# Reshaping a minibinder against a bacterial Hsp90 activator homologue

A loop tryptophan, accompanied by several phenylalanines, gives this site its aromatic character, and acidic side chains are scattered around them. The target is a bacterial protein containing an Activator of Hsp90 ATPase homologue 1/2-like C-terminal domain, and the sequence used may cover only one domain.

Target sequence: MNSTHTATPEFSITRTFDVPRELVWRAWTEEDQLAQWLRPFGVSTDSVAFDVRVGGRYSYTMTNDETGETFPTGGVFLEVEPMDRLVFTWGEPDAPVETAPVITLTFVANEPARTELVFHLRGFEGRPGDGFVYDGWDEALRNFGRHLAGEPLA

Starting minibinder, 69 residues: MSKEEILKKARKAAKEGDDEEILEVFKEVKKIMGFGSALMYPRLVVYVRKGDKEKIKRILDSLEKFFNR

Structure prediction before any mutation:
């Protein structure tokens, strides 16, 4: 963590889903589910491979539907606490773990059939409407919610 | 190309609706900012093609803020 007077950029998105915590966890850790929802609007995702264990690696390839440009994506799992917490790096698949952005997911079950997901990203500044990393993840999480509800994705 | 030069070119191309120049500037942005910014930049191209001036401005403002870190 940088301790200078310039803070490390970060942001959080909190979403609530009307499903048990186990279903939210599985949708984030099972390849066949990830392949369906893990994309912002206007993006296709393929080649999903997730080894969900501490030190395990993951990857997927995003393709921008408008431009056709591909972005191999991946990282390393740093913490895996089933149905509670998932921490992993996010970037190019071979990005150094020490400098890659870090996503932290926290799964909170305030009620048996309702789950609060806190998505935190360190390494990028973000706010609603930025057209950047915040909006991209917000859109992916909206597709995630539709996936959990059995609805068509955007 | 410097960050300032990139921003100037991007804002000019967006004002003129020059989709090809936006794509060229995007290549330079990707070299400087790397992975995360490169994944988000294609949204600017979509908004330029649609003429969505408000969203174009917001994306360019966010890019400028990122460059000034």
């Amino acid at each position: 963590m940088n301790s200078t007077h310039t803070a490390t950029p970060e942001f959080s998105i909190t979403r609530t889903f009307d499903v048990p915590r186990e279903l939210v966890w599985r949708a984030w850790t099972e390849e066949d589910q990830l392949a369906q929802w893990l994309r912002p609007f206007g993006v296709s995702t393929d080649s999903v491979a997730f080894d969900v264990r501490v030190g395990g690696r993951y990857s997927y390839t995003m393709t921008n539907d408008e431009t056709g440009e591909t972005f191999p994506t991946g990282g390393v799992f740093l913490e895996v606490e089933p149905m509670d917490r998932l921490v992993f790096t996010w970037g190019e698949p071979d990005a150094p773990v020490e400098t890659a952005p870090v996503i932290t997911l926290t799964f909170v079950a305030n009620e048996p059939a309702r789950t609060e997901l806190v998505f935190h990203l360190r390494g990028f500044e973000g706010r609603p409407g930025d057209g950047f990393v915040y909006d991209g993840w917000d859109e992916a999480l909206r597709n995630f919610g539709r996936h959990l509800a059995g609805e068509p994705l955007a | 190309m410097s960050k300032e030069e990139i921003l100037k070119k991007a804002r000019k191309a967006a004002k003129e609706g020059d989709d090809e120049e936006i794509l060229e500037v995007f290549k330079e942005v990707k070299k400087i900012m790397g992975f995360g910014s490169a994944l988000m930049y294609p949204r600017l191209v979509v908004y330029v093609r649609k003429g969505d001036k408000e969203k174009i401005k917001r994306i360019l403002d966010s890019l400028e803020k990122f460059f000034n870190r």

All structures and binding changes described here were predicted by computation, and none was observed experimentally.

The tryptophan is the target's W90. In the starting complex, the binder's third helix lay against it and against target M62, F71 and F132. The second helix reached target E69, and the fourth met target F124, D130 and G131. Each round altered the best design so far, called the parent, and was compared with it.

## Round 1: G36F/L39F

With G36F/L39F, computed binding went up sharply. Both positions lie in the binder's third helix. G36 had only grazed target F124 and V133, whereas the new ring settled against W90, F124 and F132. Binder F39 kept the leucine's contacts with target M62 and W90 and added F132, G136 and W137.

The larger rings probably filled hydrophobic space that had been left open, although this round could not divide the credit between them. The double mutant became the parent.

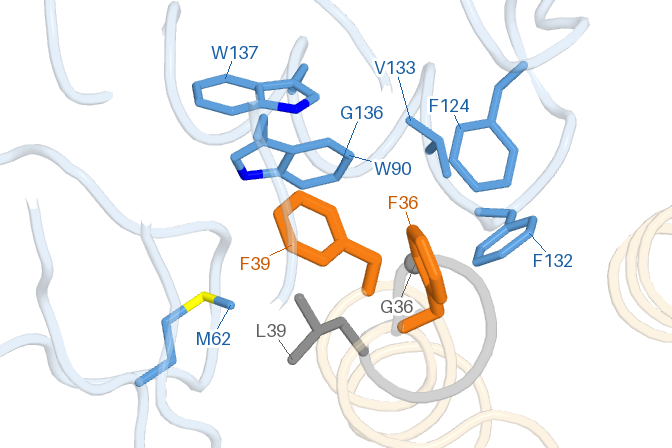
G36F/L39F beside target M62, W90, F124, F132 and W137, with old side chains in gray, new ones in orange and target residues in blue. The close-ups each come from a single predicted structure, whose polar contacts are dashed; only those that persist from model to model count as bonds in the text.

## Round 2: R43F

R43F was expected to help and was carried forward. The arginine, further along the third helix, had formed a salt bridge with target E139 and a hydrogen bond to the backbone of G131. Phenylalanine gave up both and lay across target G131, D135, G136 and E139.

Glycines leave the backbone exposed, so this patch may suit a flat ring despite the acids beside it. Burying that surface was apparently worth more than the charge pair.

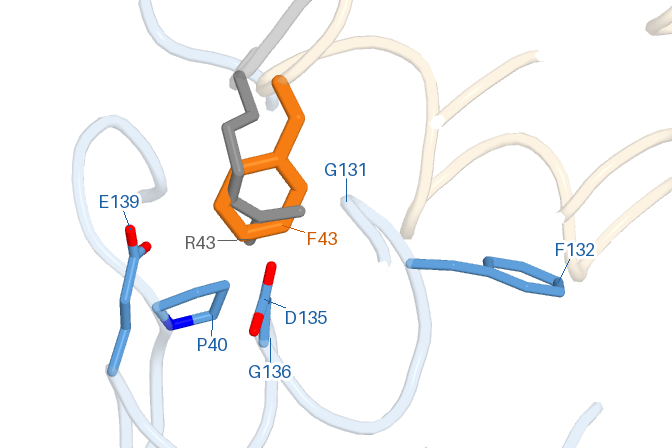
R43F with target G131, D135, G136 and E139.

## Round 3: S62N/R69D

Computed binding fell steeply with S62N/R69D, and the parent was kept. In the fourth helix, N62 preserved the serine's hydrogen bond to the target D130 backbone but lost its contact with F132. At the binder's C terminus, R69 had touched target F124 and bonded to the backbone of G123, while aspartate found no stable partner.

Aspartate cannot donate hydrogen bonds as arginine does, and it adds negative charge near an acidic site. Either substitution could have caused the drop.

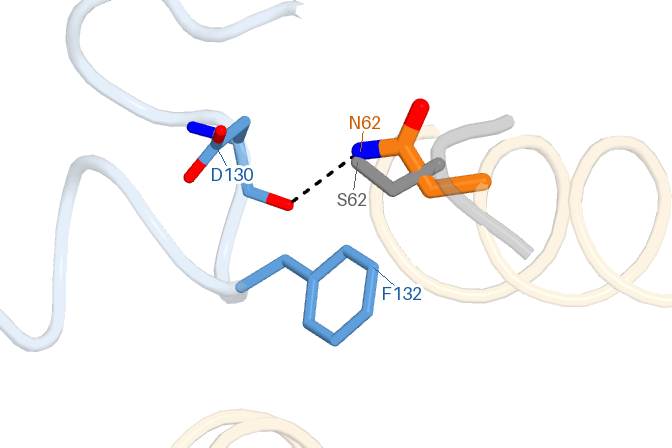
S62N with target D130 and F132.

## Round 4: F66L

F66L was expected to hurt badly and was discarded. The binder's F66, in the fourth helix, had rested against target F124 and F132. The leucine variant could not be placed with confidence, so its contacts are unknown. Loss of aromatic packing is a plausible but uncertain explanation.

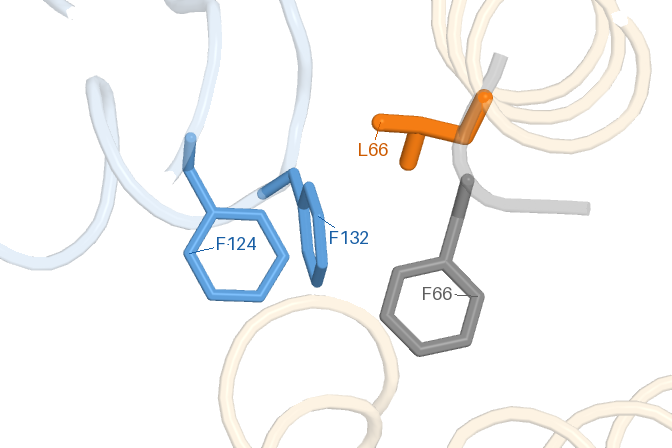
F66L with target F124 and F132.

## Round 5: F39L/F43R

Restoring the starting residues through F39L/F43R sent computed binding far down. Binder L39 touched target W90, F132 and V133 but no longer M62. R43 regained the salt bridge to target E139 and bonded to the backbones of G131 and F132, while losing the ring's contact with G136.

The added polar interactions evidently did not make up for the two rings. Round 2 suggested that position 43 explained at least part of the loss, but the share of position 39 remained unresolved. Both phenylalanines stayed.

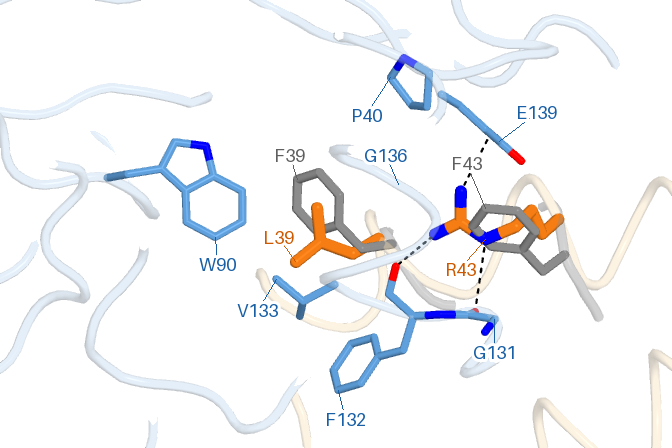
F39L/F43R with target W90, G131, F132, V133, G136 and E139.

## Round 6: F43P

A large fall in computed binding followed F43P, which was dropped. Where the binder's phenylalanine had covered target G131, D135, G136 and E139, proline merely brushed G131. It probably left the patch uncovered, and its missing backbone NH may also have disturbed the third helix.

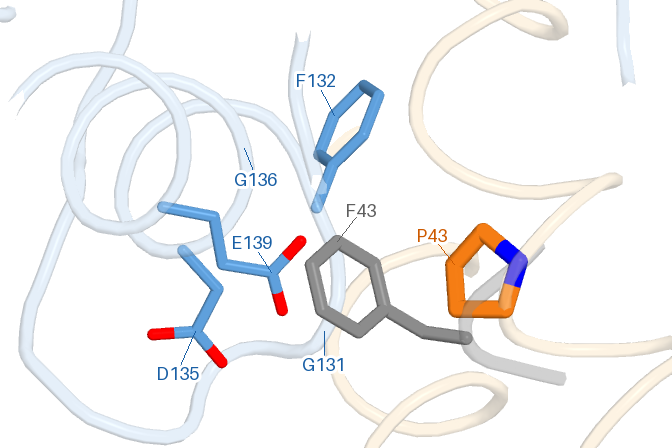
F43P with target G131, D135, G136 and E139.

## Round 7: F35V

F35V raised computed binding and gave a new parent. At the start of the third helix, F35 had contacted target T73, G91 and E92. Valine kept G91 and E92, exchanged T73 for F71, and made a backbone hydrogen bond to E92. Binder K30 also gained contacts with target E69 and F71 and a hydrogen bond to the T70 backbone.

The smaller side chain may have let this end of the binder sit closer to the target.

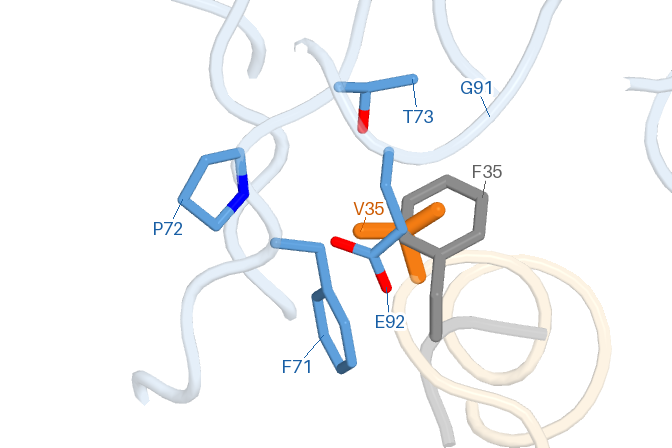
F35V with target F71, T73, G91 and E92.

## Round 8: G34Y/M40I

The pair G34Y/M40I was expected to hurt considerably, so the parent stood. G34, in the loop before the third helix, had lightly touched target F71 and E92. Tyrosine reached P72 and E92 and bonded to the T70 backbone. In the helix, binder I40 touched target F132 as methionine had.

However, binder K30 lost its bond to target T70, and V35 lost both its packing and its hydrogen bond with E92. The tyrosine may have displaced its neighbors, though a cost from the branched isoleucine could not be excluded.

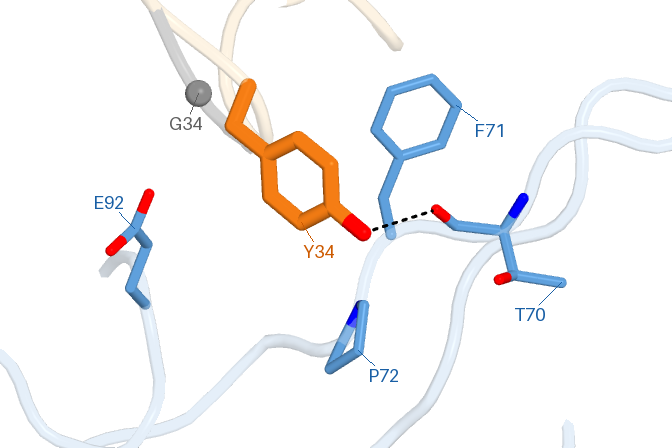
G34Y with target T70, F71, P72 and E92.

## Round 9: K30R

Computed binding was essentially unchanged by K30R, and lysine was retained. In the second helix, arginine reproduced the salt bridge to target E69 and the packing with E69 and F71, but not the hydrogen bond to T70. Either long, positive side chain seemed adequate, and that hydrogen bond appeared dispensable.

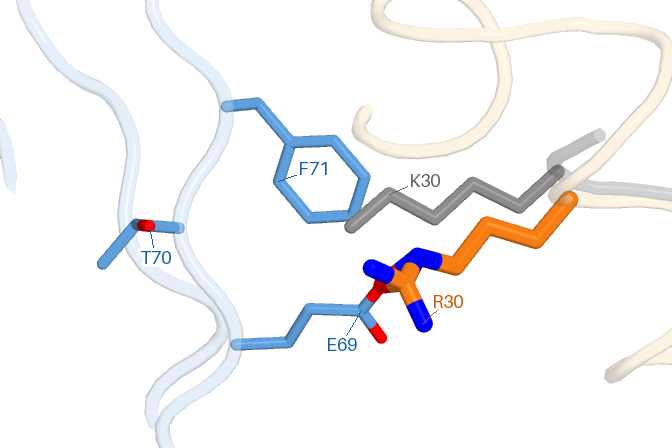
K30R with target E69, T70 and F71.

## Round 10: R49H

R49H was expected to make little difference and was not adopted. The third-helix arginine had paired with target E66, while histidine made no lasting contact. Elsewhere, binder L23 and F39 picked up target T67 and V133, respectively, and S62 lost D130 and F132. The salt bridge probably contributed little, as is common for charge pairs exposed to water, although these other shifts blurred the comparison.

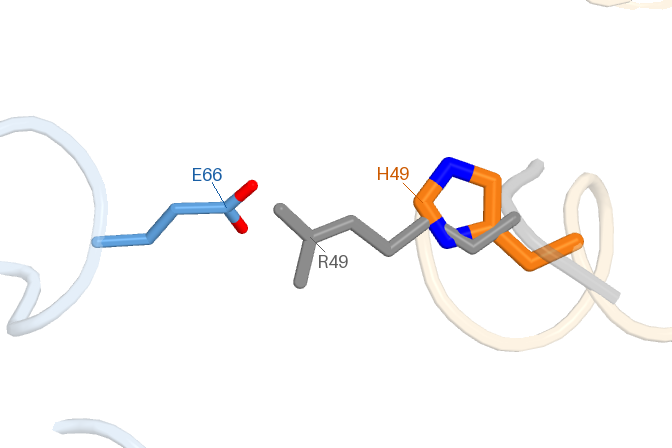
R49H with target E66.

## Round 11: L23R/I59V

Computed binding rose with L23R/I59V, and both substitutions passed into the parent. L23, in the second helix, had lacked a steady partner. Arginine reached target T67, lying against it and hydrogen bonding to its backbone. In the fourth helix, V59 touched target G131 just as isoleucine had.

The new bond offers the more visible explanation, but neither substitution was tried alone.

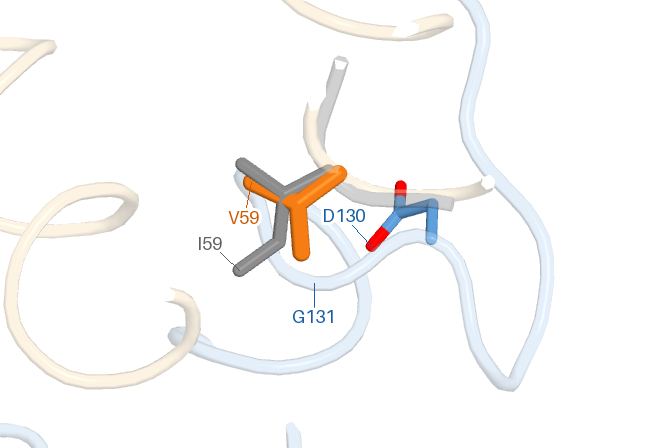
I59V with target D130 and G131.

## Round 12: F39W

F39W left computed binding about level, so phenylalanine remained. By now binder F39 contacted target P40, M62, W90, F132, V133, G136 and W137. Tryptophan kept all of these except V133, and binder A38 lost touch with target M62. The pocket seemed to accommodate the larger ring without rewarding it.

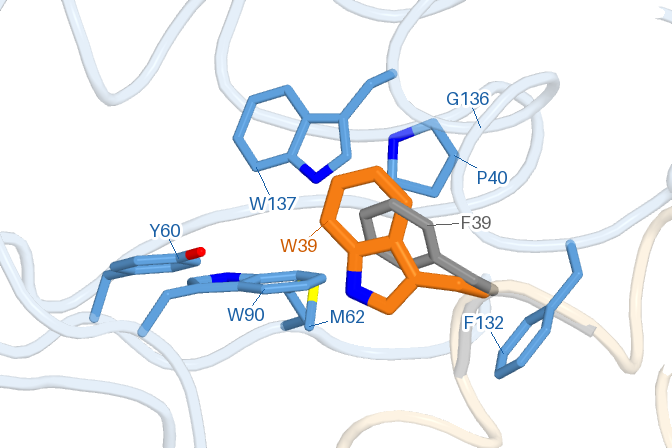
F39W with target P40, M62, W90, F132, G136 and W137.

## Round 13: R49M/F66W

R49M/F66W was expected to hurt and was set aside. Binder M49 lost the salt bridge to target E66, and W66 held target F124 but not F132. Binder R23 lost its bond to target T67, and S62 lost D130 and F132, although R58 gained a bond to the target G129 backbone.

Because losing that salt bridge had been tolerated in round 10, the tryptophan is the likelier cause, though it was not isolated. Together with F66L, this suggested that position 66 is sensitive to shape as well as hydrophobicity.

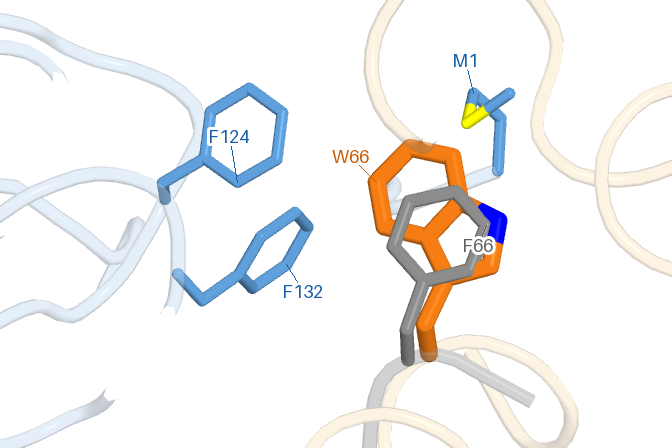
F66W with target F124 and F132.

## Round 14: G34A/R69E

Under G34A/R69E, computed binding dropped a long way, and the parent was unchanged. Binder A34 pressed against target E92, which glycine had only skimmed. The terminal glutamate lost arginine's hydrogen bond to target G123 and formed nothing stable instead. Binder V35 gained target T73, while A38 lost M62 and S62 lost F132.

This echoed both the acid at position 69 in round 3 and the glycine replacement in round 8. The loop may need glycine's flexibility, and the terminus may need its arginine, but neither was tested separately.

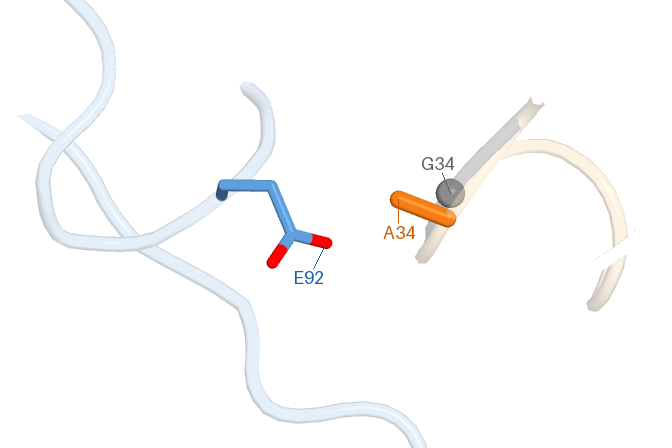
G34A with target E92.

## Round 15: R49N/S62I

Computed binding went down with R49N/S62I, which was not kept. Binder N49 had no steady contact to replace the bridge to target E66. I62 lay against target D130 and F132 but lacked serine's hydrogen bond to the D130 backbone. Binder Y47 and R58 gained contacts with target G131 and G129, respectively, while A38 lost M62 and F66 lost F132.

Both replacements tried for binder S62 were larger and came in unfavorable pairs, hinting at limited room. The hydrogen bond alone is a weak explanation, since it had also disappeared in round 10.

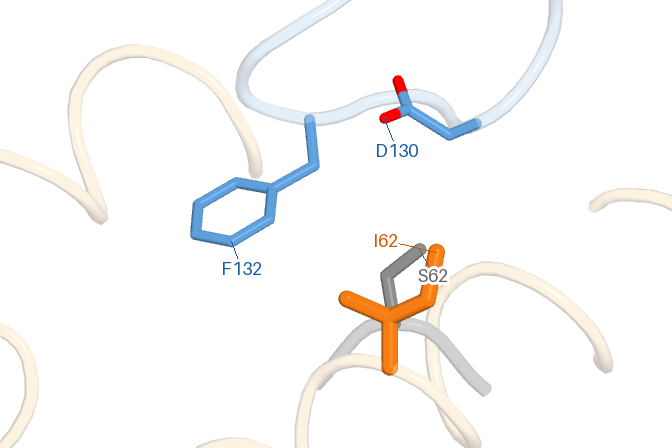
S62I with target D130 and F132.

## Round 16: F36L

F36L was expected to hurt, and the parent kept its phenylalanine. Leucine still met target W90, F124 and F132 but fell short of G91 and P101. Among other shifts, binder V35 traded target F71 for T73, A38 lost M62, and Y41 lost N64. As a single substitution, this supported the view that the ring fills the pocket better than a smaller aliphatic group.

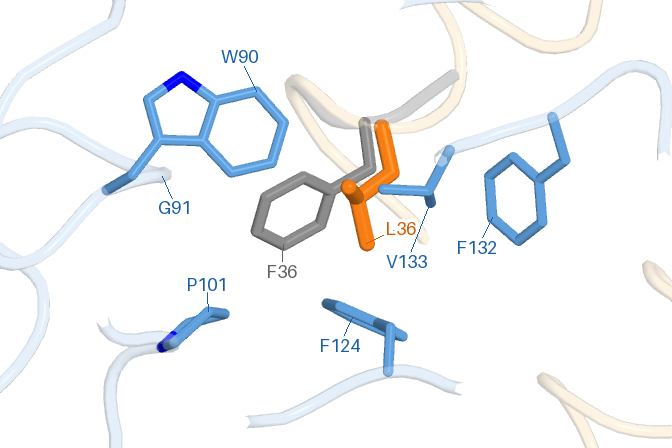
F36L with target W90, G91, P101, F124 and F132.

## The resulting design and what the target favors

The best design was the parent from round 11, carrying L23R/F35V/G36F/L39F/R43F/I59V. Its computed binding was far above that of the start, and its interface was predicted with confidence.

Final sequence: MSKEEILKKARKAAKEGDDEEIREVFKEVKKIMGVFSAFMYPFLVVYVRKGDKEKIKRVLDSLEKFFNR

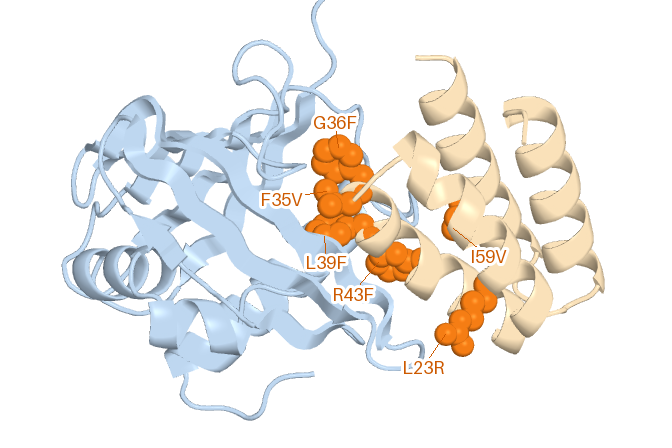
The final complex, with the target in pale blue, the binder in pale orange and side chains that differ from the start as orange spheres.

The predictions favored an aromatic core against target W90, F124 and F132. Phenylalanine was preferred to leucine at binder positions 36 and 66, and either phenylalanine or tryptophan served at 39. At 43, a flat ring over target G131 and G136 outperformed the arginine that paired with E139. At 35, the smaller valine was preferred beside target F71 and E92.

Around that core, the predictions accepted lysine or arginine at binder position 30, opposite target E69, and showed little need for the salt bridge from 49. Binder R23, bonded to the target T67 backbone, was favored in combination with V59.

The clearest things to avoid were proline at binder position 43 and leucine at 36 or 66. On evidence from paired substitutions only, the predictions also favored keeping binder G34, M40 and S62, and avoiding tryptophan at 66 or an acid in place of R69.